# Mutating a nanobody against a Roseobacteraceae PAS domain-containing protein

The starting design is a 113-residue nanobody (VHH) modeled against a PAS domain-containing protein from Roseobacteraceae. All structures here are computed, so every effect on binding is a prediction rather than a measurement.

Target sequence: MIENTDLIEMRDLGFPAPERAAAMMSCTRDCVKLLSPEGLITYMSHNGRCAMEIDDLGAIVGRRWSEVWPSESTPLIEGAVTAACDGKMAHFIAECPTARQRLARWDVTVIGIAGQDGRLDEIMAVSRETLDPCRPLTIT

Starting design: QVQLQESGGGLVQAGGSLRLSCAASGNPRYLNLLGWYRQAPGKEREFVAAIARSGSANYADSVKGRFTISRDNAKNTVYLQMNSLKPEDTAVYYCASIVQGYWGQGTQVTVSS

Predicted starting complex, target first:
């Protein structure tokens, strides 16, 4: 029986009620990131870490998501975070190297996740490697 | 399952310094990403700084270069060294366990002109 790596790690990081999220993350090869409302990385799915060639989850927790991207992409990433905080969905396609410096292009969707009190608890970003042309930020 | 207790707030003149402390206790898994937020009267809570167990630190732009966050993992204590304080830094400062959303009671910092 193969244990769900995301479940083990999210429990170790103290996420409340991680079971459903971990199950969903295990069903996709897309990179699923969770961010604080300020845009700090709180989690990256196991399959996402494999795609990004990241060995150590601890090295990325607490980093600002925009700082993981090339500096010219900072307005794009911060715009997506702002849109998610405003209750909107953001999409873009942009290039970001993996941790081992392989250039890759990512189709990215960003949304906010409200808690039970209606306040923004976190942001989710889902990324899939793609050959599609780069696309500027679209907010819906 | 986690307790956060801030200390070190007070009244200080502009240009002065304060060091805030946050004693954290409880399950170590809840202490991986700790930070400071602040709330001034009539304003929304805002992020100040965060530090991971690895020592990786991040700051709000408004405090970069003036504030330093640090942690002592053996004592489970997080510090915020605040230098070159300005009246706009006046707020209640809260220690937070960021992933779990736990907050301390807060400590008042007042910067007089």
């Amino acid at each position: 029986m193969i244990e769900n790596t995301d479940l083990i790690e999210m429990r170790d990081l103290g996420f409340p009620a991680p079971e459903r999220a971990a199950a969903m993350m295990s069903c996709t090869r897309d990179c699923v990131k969770l961010l604080s409302p300020e845009g700090l990385i709180t989690y990256m799915s196991h399959n996402g870490r494999c795609a990004m060639e990241i060995d150590d989850l601890g090295a990325i927790v607490g980093r600002r998501w925009s700082e993981v991207w090339p500096s010219e992409s900072t307005p794009l990433i911060e715009g997506a975070v702002t849109a998610a905080c405003d209750g909107k969905m953001a999409h873009f396609i942009a290039e970001c190297p993996t941790a081992r410096q392989r250039l890759a292009r990512w189709d990215v969707t960003v949304i906010g996740i409200a808690g039970q009190d209606g306040r923004l608890d976190e942001i989710m970003a889902v990324s899939r490697e793609t050959l599609d042309p780069c696309r500027p930020l679209t907010i819906t | 399952q986690v307790q956060l207790q801030e200390s070190g707030g007070g009244l200080v003149q502009a240009g002065g310094s304060l060091r805030l402390s946050c004693a954290a206790s409880g399950n170590p898994r809840y202490l991986n990403l700790l930070g400071w937020y602040r709330q001034a009267p009539g304003k929304e809570r805002e992020f100040v700084a965060a530090i991971a167990r690895s020592g990786s630190a991040n700051y709000a732009d408004s405090v970069k270069g003036r504030f330093t966050i640090s942690r002592d993992n053996a004592k489970n204590t997080v510090y915020l060294q605040m230098n070159s304080l300005k009246p706009e830094d006046t707020a209640v400062y809260y220690c937070a366990s960021i992933v779990q959303g736990y907050w301390g009671q807060g400590t008042q910092v007042t910067v007089s002109s």

Numbering is sequential along each chain and follows no antibody scheme. In CDR1, Arg29 hydrogen bonds to the backbone of target Arg11 and, with Tyr30, rests on target Gly14. Binder Asn32 touches target Leu13, and Leu33 covers target Val61 and Gly62. In CDR2, Asn58 lies against target Leu40, while the Tyr59 backbone hydrogen bonds to target Arg64.

In CDR3, Val99 meets target Phe15 and Thr42, and Gln100 hydrogen bonds to the target backbone at Leu13 and Gly14. The framework also participates: Tyr37 hydrogen bonds to target Glu38, Phe47 lies over Glu38 and Leu40, and Arg45 sits near the like charge of target Arg119.

## Variant 1: p.Asn58Gly

This CDR2 mutation scores far below the starting design and is discarded. Asparagine touches target Leu40, whereas the glycine variant has no reliable pose. Removing the side chain and loosening the backbone could both matter, but the cause remains uncertain.

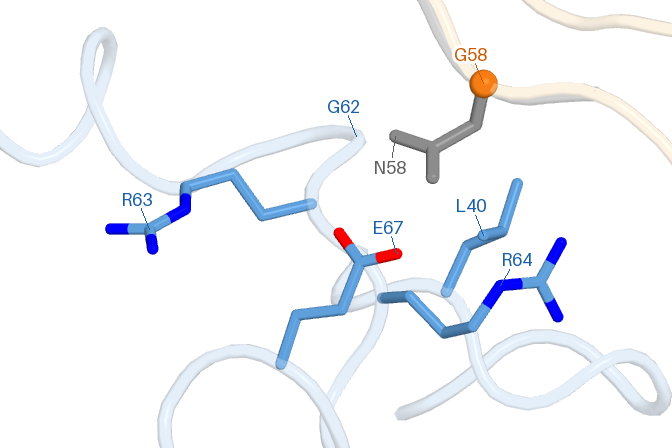
p.Asn58Gly laid onto the earlier pose near target Leu40, Gly62 and Arg64, with the old side chain gray, the new residue orange and target residues blue. Throughout, dashed lines are the polar contacts of just the one model drawn; some don't hold up in repeat predictions, and the text doesn't count them.

## Variant 2: p.Val99Ile

Isoleucine at this CDR3 position is predicted to boost binding. It keeps valine's contacts with target Phe15 and Thr42 and also reaches target Leu13. The extra carbon probably fills this largely nonpolar patch more completely. The variant becomes the working design.

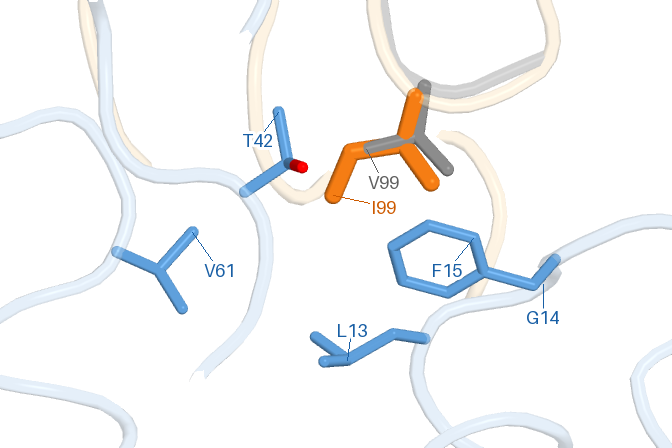
p.Val99Ile beside target Leu13, Phe15 and Thr42.

## Variant 3: p.Ile99His

The histidine variant is a much poorer predicted binder. Isoleucine's fit against target Leu13, Phe15 and Thr42 gives way to a complex that cannot be placed with confidence. A flat, polar ring plausibly suits this patch less than a branched hydrocarbon does. Ile99 stays.

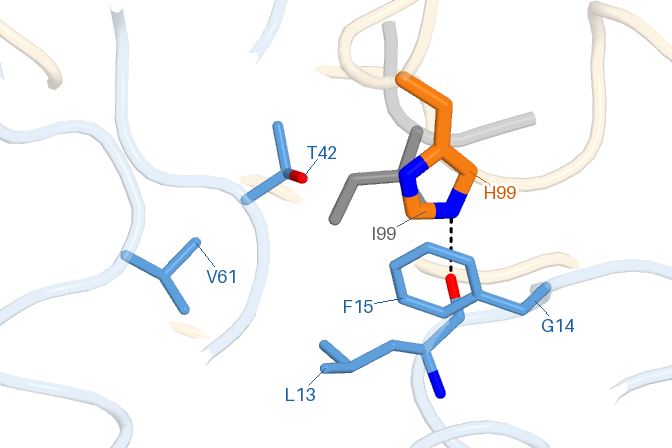
p.Ile99His among target Leu13, Phe15 and Thr42.

## Variant 4: p.Ser56Asp

This CDR2 mutation is predicted to be strongly deleterious and is dropped. Serine only grazes target Arg63. An acid near an arginine might seem attractive, yet the variant has no dependable pose, and serine's faint contact does not explain the loss.

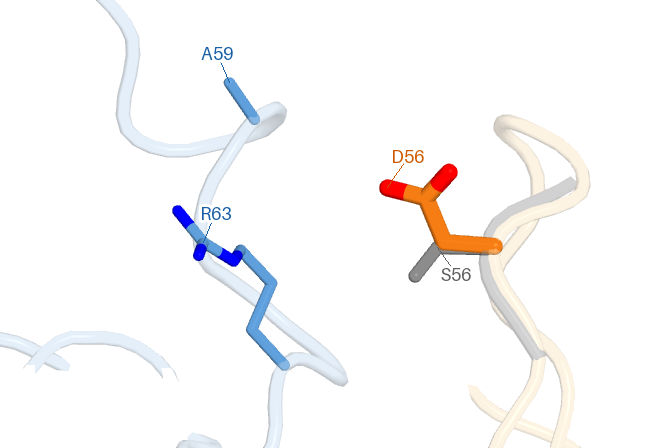
p.Ser56Asp overlaid on the earlier pose, with target Ala59 and Arg63.

## Variant 5: p.Ser54Gln

Glutamine at this CDR2 position scores above the working design. Serine makes no lasting contact, while the longer glutamine settles against Gly58 in a target helix. Glycine leaves the helix backbone exposed, so the added reach probably supplies useful packing. Gln54 is carried forward.

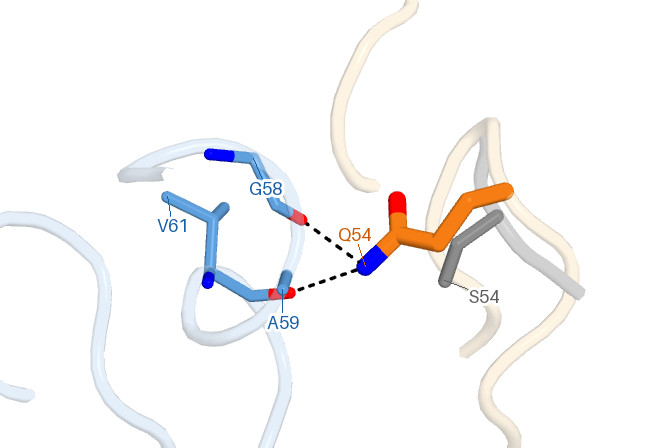
p.Ser54Gln next to target Gly58, Ala59 and Val61.

## Variant 6: p.Tyr30Phe and p.Gln54Ala

Together, these mutations are predicted to diminish binding sharply. The nanobody adopts a different pose, in which Phe30 lacks tyrosine's contact with target Gly14 and Ala54 touches target Asp12 instead of Gly58. Shortening residue 54 may undo its helix packing, but the two effects cannot be separated. Neither mutation is kept.

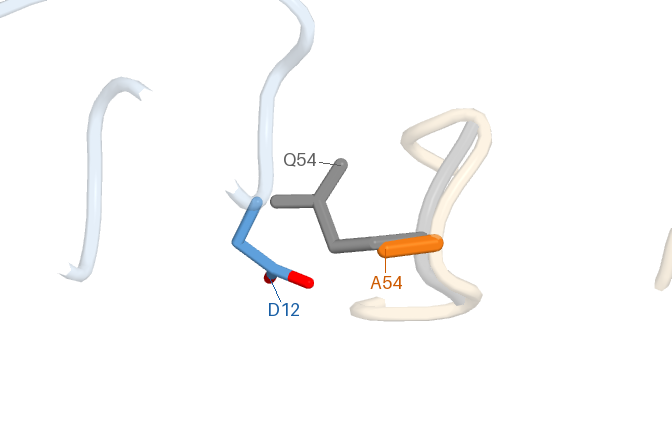
p.Gln54Ala near target Asp12, with the old binder laid onto the new pose.

## Variant 7: p.Asn58Trp and p.Ile99Ser

This pair scores below the working design, which is retained. There, Asn58 touches target Leu40 and hydrogen bonds to the Gly62 backbone. In the variant's different pose, Trp58 lies against target Leu13, Gly58 and Val61 and bonds to the Val61 backbone. Ser99 gives up isoleucine's packing and merely brushes target Ser36, Pro37, Thr42 and Asp121. Added bulk at 58, lost hydrophobicity at 99, or both could drive the rearrangement.

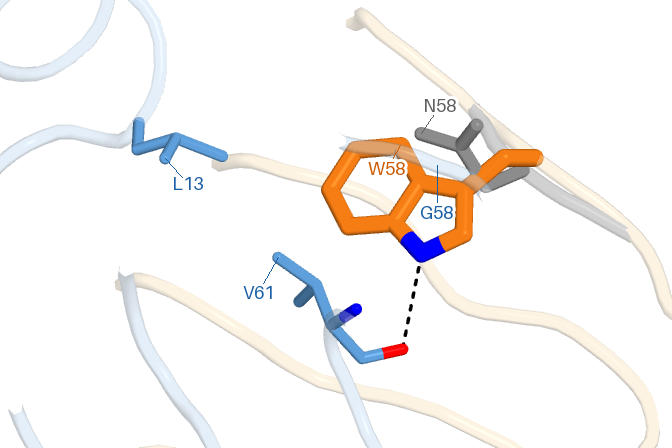
p.Asn58Trp with target Leu13, Gly58 and Val61, the old binder superposed on the new pose.

## Variant 8: p.Gln100Thr

This CDR3 mutation is predicted to be neutral. Threonine still touches target Gly14 but loses glutamine's hydrogen bonds to the Leu13 and Gly14 backbone. Meanwhile, binder Arg29 trades its Arg11 and Gly14 contacts for a salt bridge with target Asp12, and Tyr30 gains contact with target Leu13. These changes may offset one another. The working design keeps Gln100.

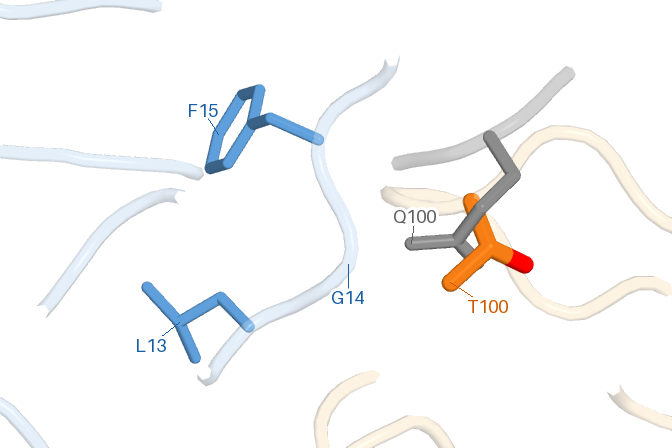
p.Gln100Thr alongside target Leu13, Gly14 and Phe15.

## Variant 9: p.Arg29Tyr

Tyrosine at this CDR1 position scores far below the working design and is set aside. Arginine bonds to the backbone of target Arg11 and rests on Gly14, while the variant yields no trustworthy pose. A rigid ring may be unable to replace a long, flexible hydrogen bond donor.

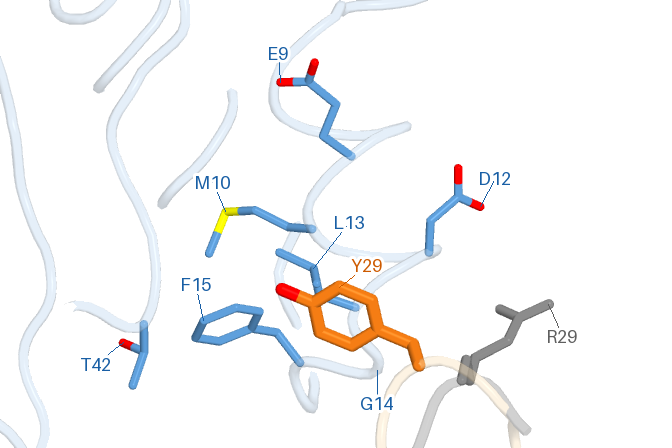
p.Arg29Tyr placed on the earlier pose, near target Asp12, Leu13 and Gly14.

## Variant 10: p.Arg29Tyr and p.Leu33Pro

This CDR1 combination is a much poorer predicted binder than the working design. Tyr29 touches target Gly14 without the Arg11 hydrogen bond, and Pro33 contacts target Val61 where leucine covered Gly62.

The pose shifts, affecting the framework. Binder Tyr37 exchanges its bond to target Glu38 for Leu40 packing and a bond to the Gly62 backbone, and Phe47 leaves target Glu38 and Leu40 for Arg63. Since p.Arg29Tyr alone already scores poorly, proline's own effect is unclear. Both mutations are dropped.

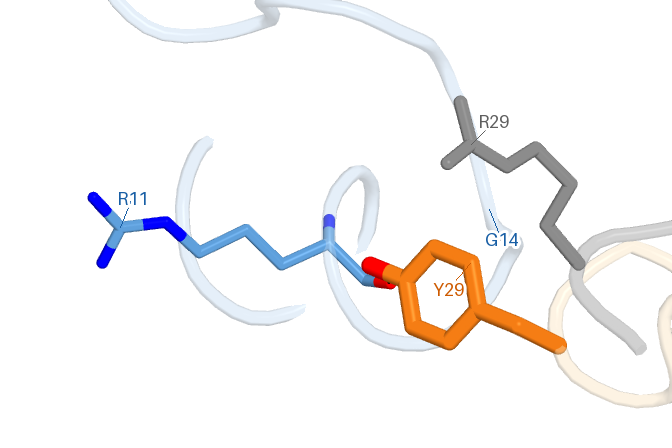
p.Arg29Tyr with target Arg11 and Gly14, the old binder aligned to the new pose.

## Variant 11: p.Arg29Leu

Leucine is predicted to diminish binding, so Arg29 remains. The new side chain touches target Asp12 in place of arginine's Arg11 bond and Gly14 contact. Both leucine and tyrosine remove a positive charge near this acidic residue, which may contribute to their lower scores.

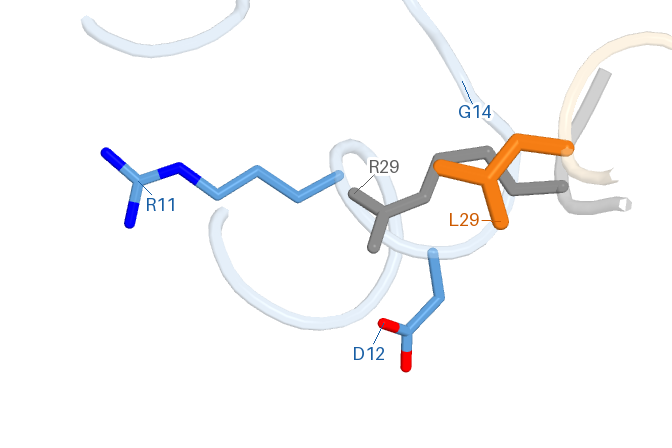
p.Arg29Leu beside target Arg11, Asp12 and Gly14.

## Variant 12: p.Tyr30Gly and p.Asn58Ser

These mutations are jointly predicted to be beneficial and enter the working design. Gly30 gives up tyrosine's contact with target Gly14. Ser58 loses the Leu40 packing but keeps the hydrogen bond to the target's Gly62 backbone, which glycine at 58 would have no side chain to make.

Elsewhere, binder Arg29 moves from target Arg11 and Gly14 onto Asp12. Salt bridges form between binder Asp61 and target Arg64, and between binder Lys64 and target Glu67. Smaller residues may let the nanobody settle more favorably, though neither mutation can be credited alone.

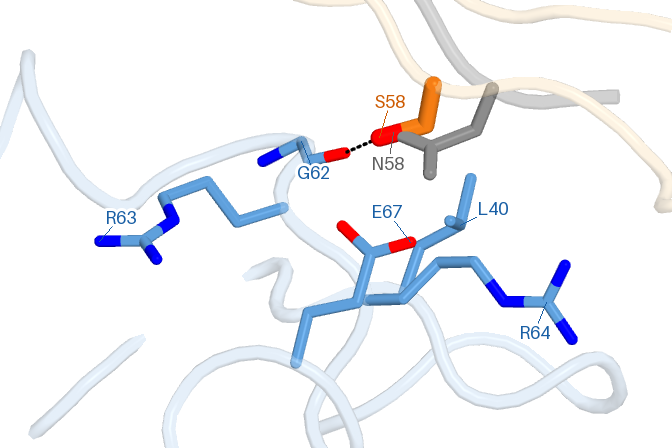
p.Asn58Ser near target Leu40, Gly62, Arg64 and Glu67.

## Variant 13: p.Ser58Glu and p.Ile99Lys

The doubly charged variant scores far below the working design and is not kept. No convincing pose replaces the one in which Ser58 bonds to target Gly62 and Ile99 meets target Leu13, Phe15 and Thr42. Glutamate cannot normally donate a hydrogen bond, and lysine brings charge to a nonpolar patch. Either could be responsible.

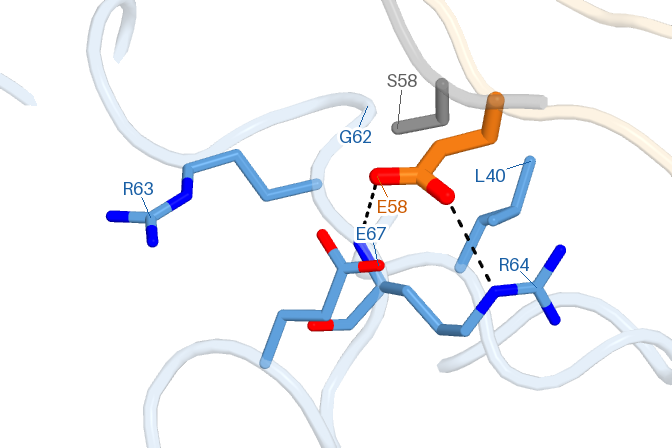
p.Ser58Glu with target Leu40, Gly62, Arg63 and Arg64.

## Variant 14: p.Ser56Asn

Asparagine at 56 makes a better predicted binder and is adopted. Serine has no consistent contact here, whereas asparagine hydrogen bonds to the target backbone at Gly58, Ala59 and Val61. Binder Ala52 also gains contact with target Val61. These gains apparently outweigh the loss of the Arg29 contact and Asn32 backbone-directed bond with target Asp12, and of the salt bridge from binder Asp61 to target Arg64.

The contrast with the similarly sized aspartate is instructive. Carbonyls exposed at a helix end can accept hydrogen bonds from an amide but would repel a carboxylate, which may explain both outcomes.

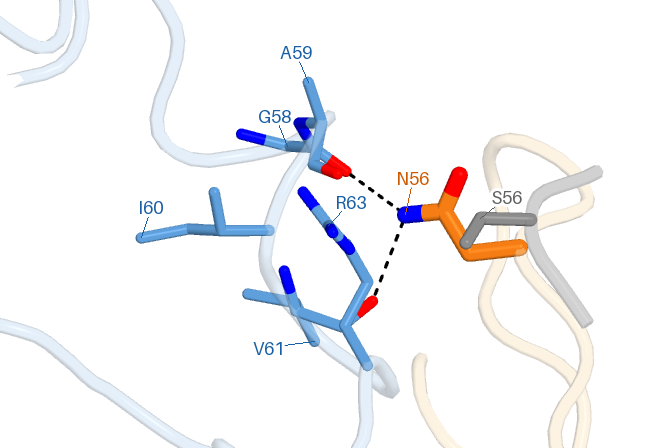
p.Ser56Asn against target Gly58, Ala59 and Val61.

## Variant 15: p.Gly30Arg

This mutation leaves predicted binding essentially unchanged. Glycine only skims target Asp12, Leu13 and Gly14, while arginine bonds to the Arg11 backbone and rests on Gly14. The contacts do not explain why this brings no gain. Gly30 stays.

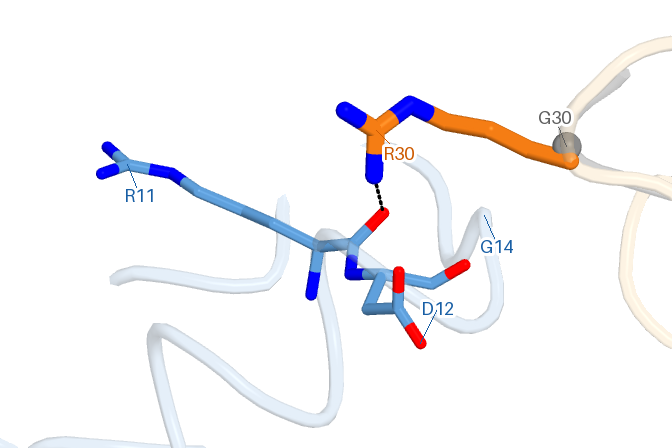
p.Gly30Arg near target Arg11, Asp12 and Gly14.

## The final design

The best design is variant 14, carrying p.Tyr30Gly, p.Ser54Gln, p.Ser56Asn, p.Asn58Ser and p.Val99Ile. It scores far above the starting design, and its interface is predicted with confidence.

Final sequence: QVQLQESGGGLVQAGGSLRLSCAASGNPRGLNLLGWYRQAPGKEREFVAAIARQGNASYADSVKGRFTISRDNAKNTVYLQMNSLKPEDTAVYYCASIIQGYWGQGTQVTVSS

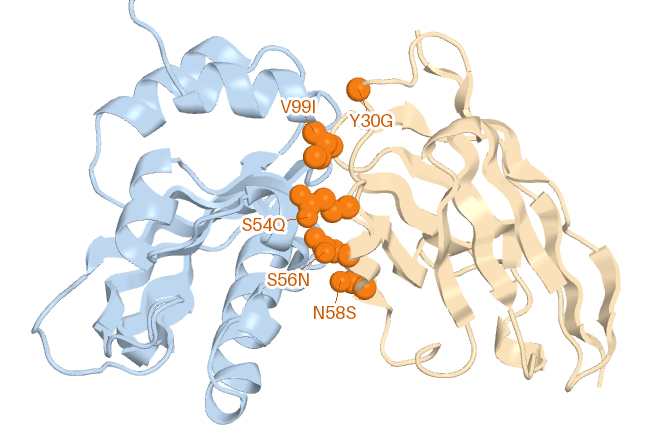
The final complex, with the target pale blue, the binder pale orange and side chains that differ from the start as orange spheres.

## What this target wants from a binder

The predictions favor neutral, polar CDR2 side chains along the target's Gly58 to Gly62 stretch: glutamine at 54 for reach, asparagine at 56 for backbone hydrogen bonds, and a small donor such as serine at 58. In CDR3, they favor isoleucine at 99 against target Phe15 and Thr42. Position 100 accepts glutamine or threonine, and CDR1 position 30 accepts glycine or arginine.

The final model also holds binder Tyr37 and Phe47 against target Glu38, Asn32 against Leu13, and Leu33 against Gly62. Salt bridges join binder Arg53 to target Asp12 and binder Lys64 to target Glu67. None of these binder positions is tested individually.

The predictions argue against histidine at 99, aspartate at 56, glycine at 58, and tyrosine or leucine at 29, although Arg29 makes no steady contact in the final model. Serine or lysine at 99, tryptophan or glutamate at 58, alanine at 54, phenylalanine at 30 and proline at 33 appear only in unfavorable pairs, so the case against each is weaker.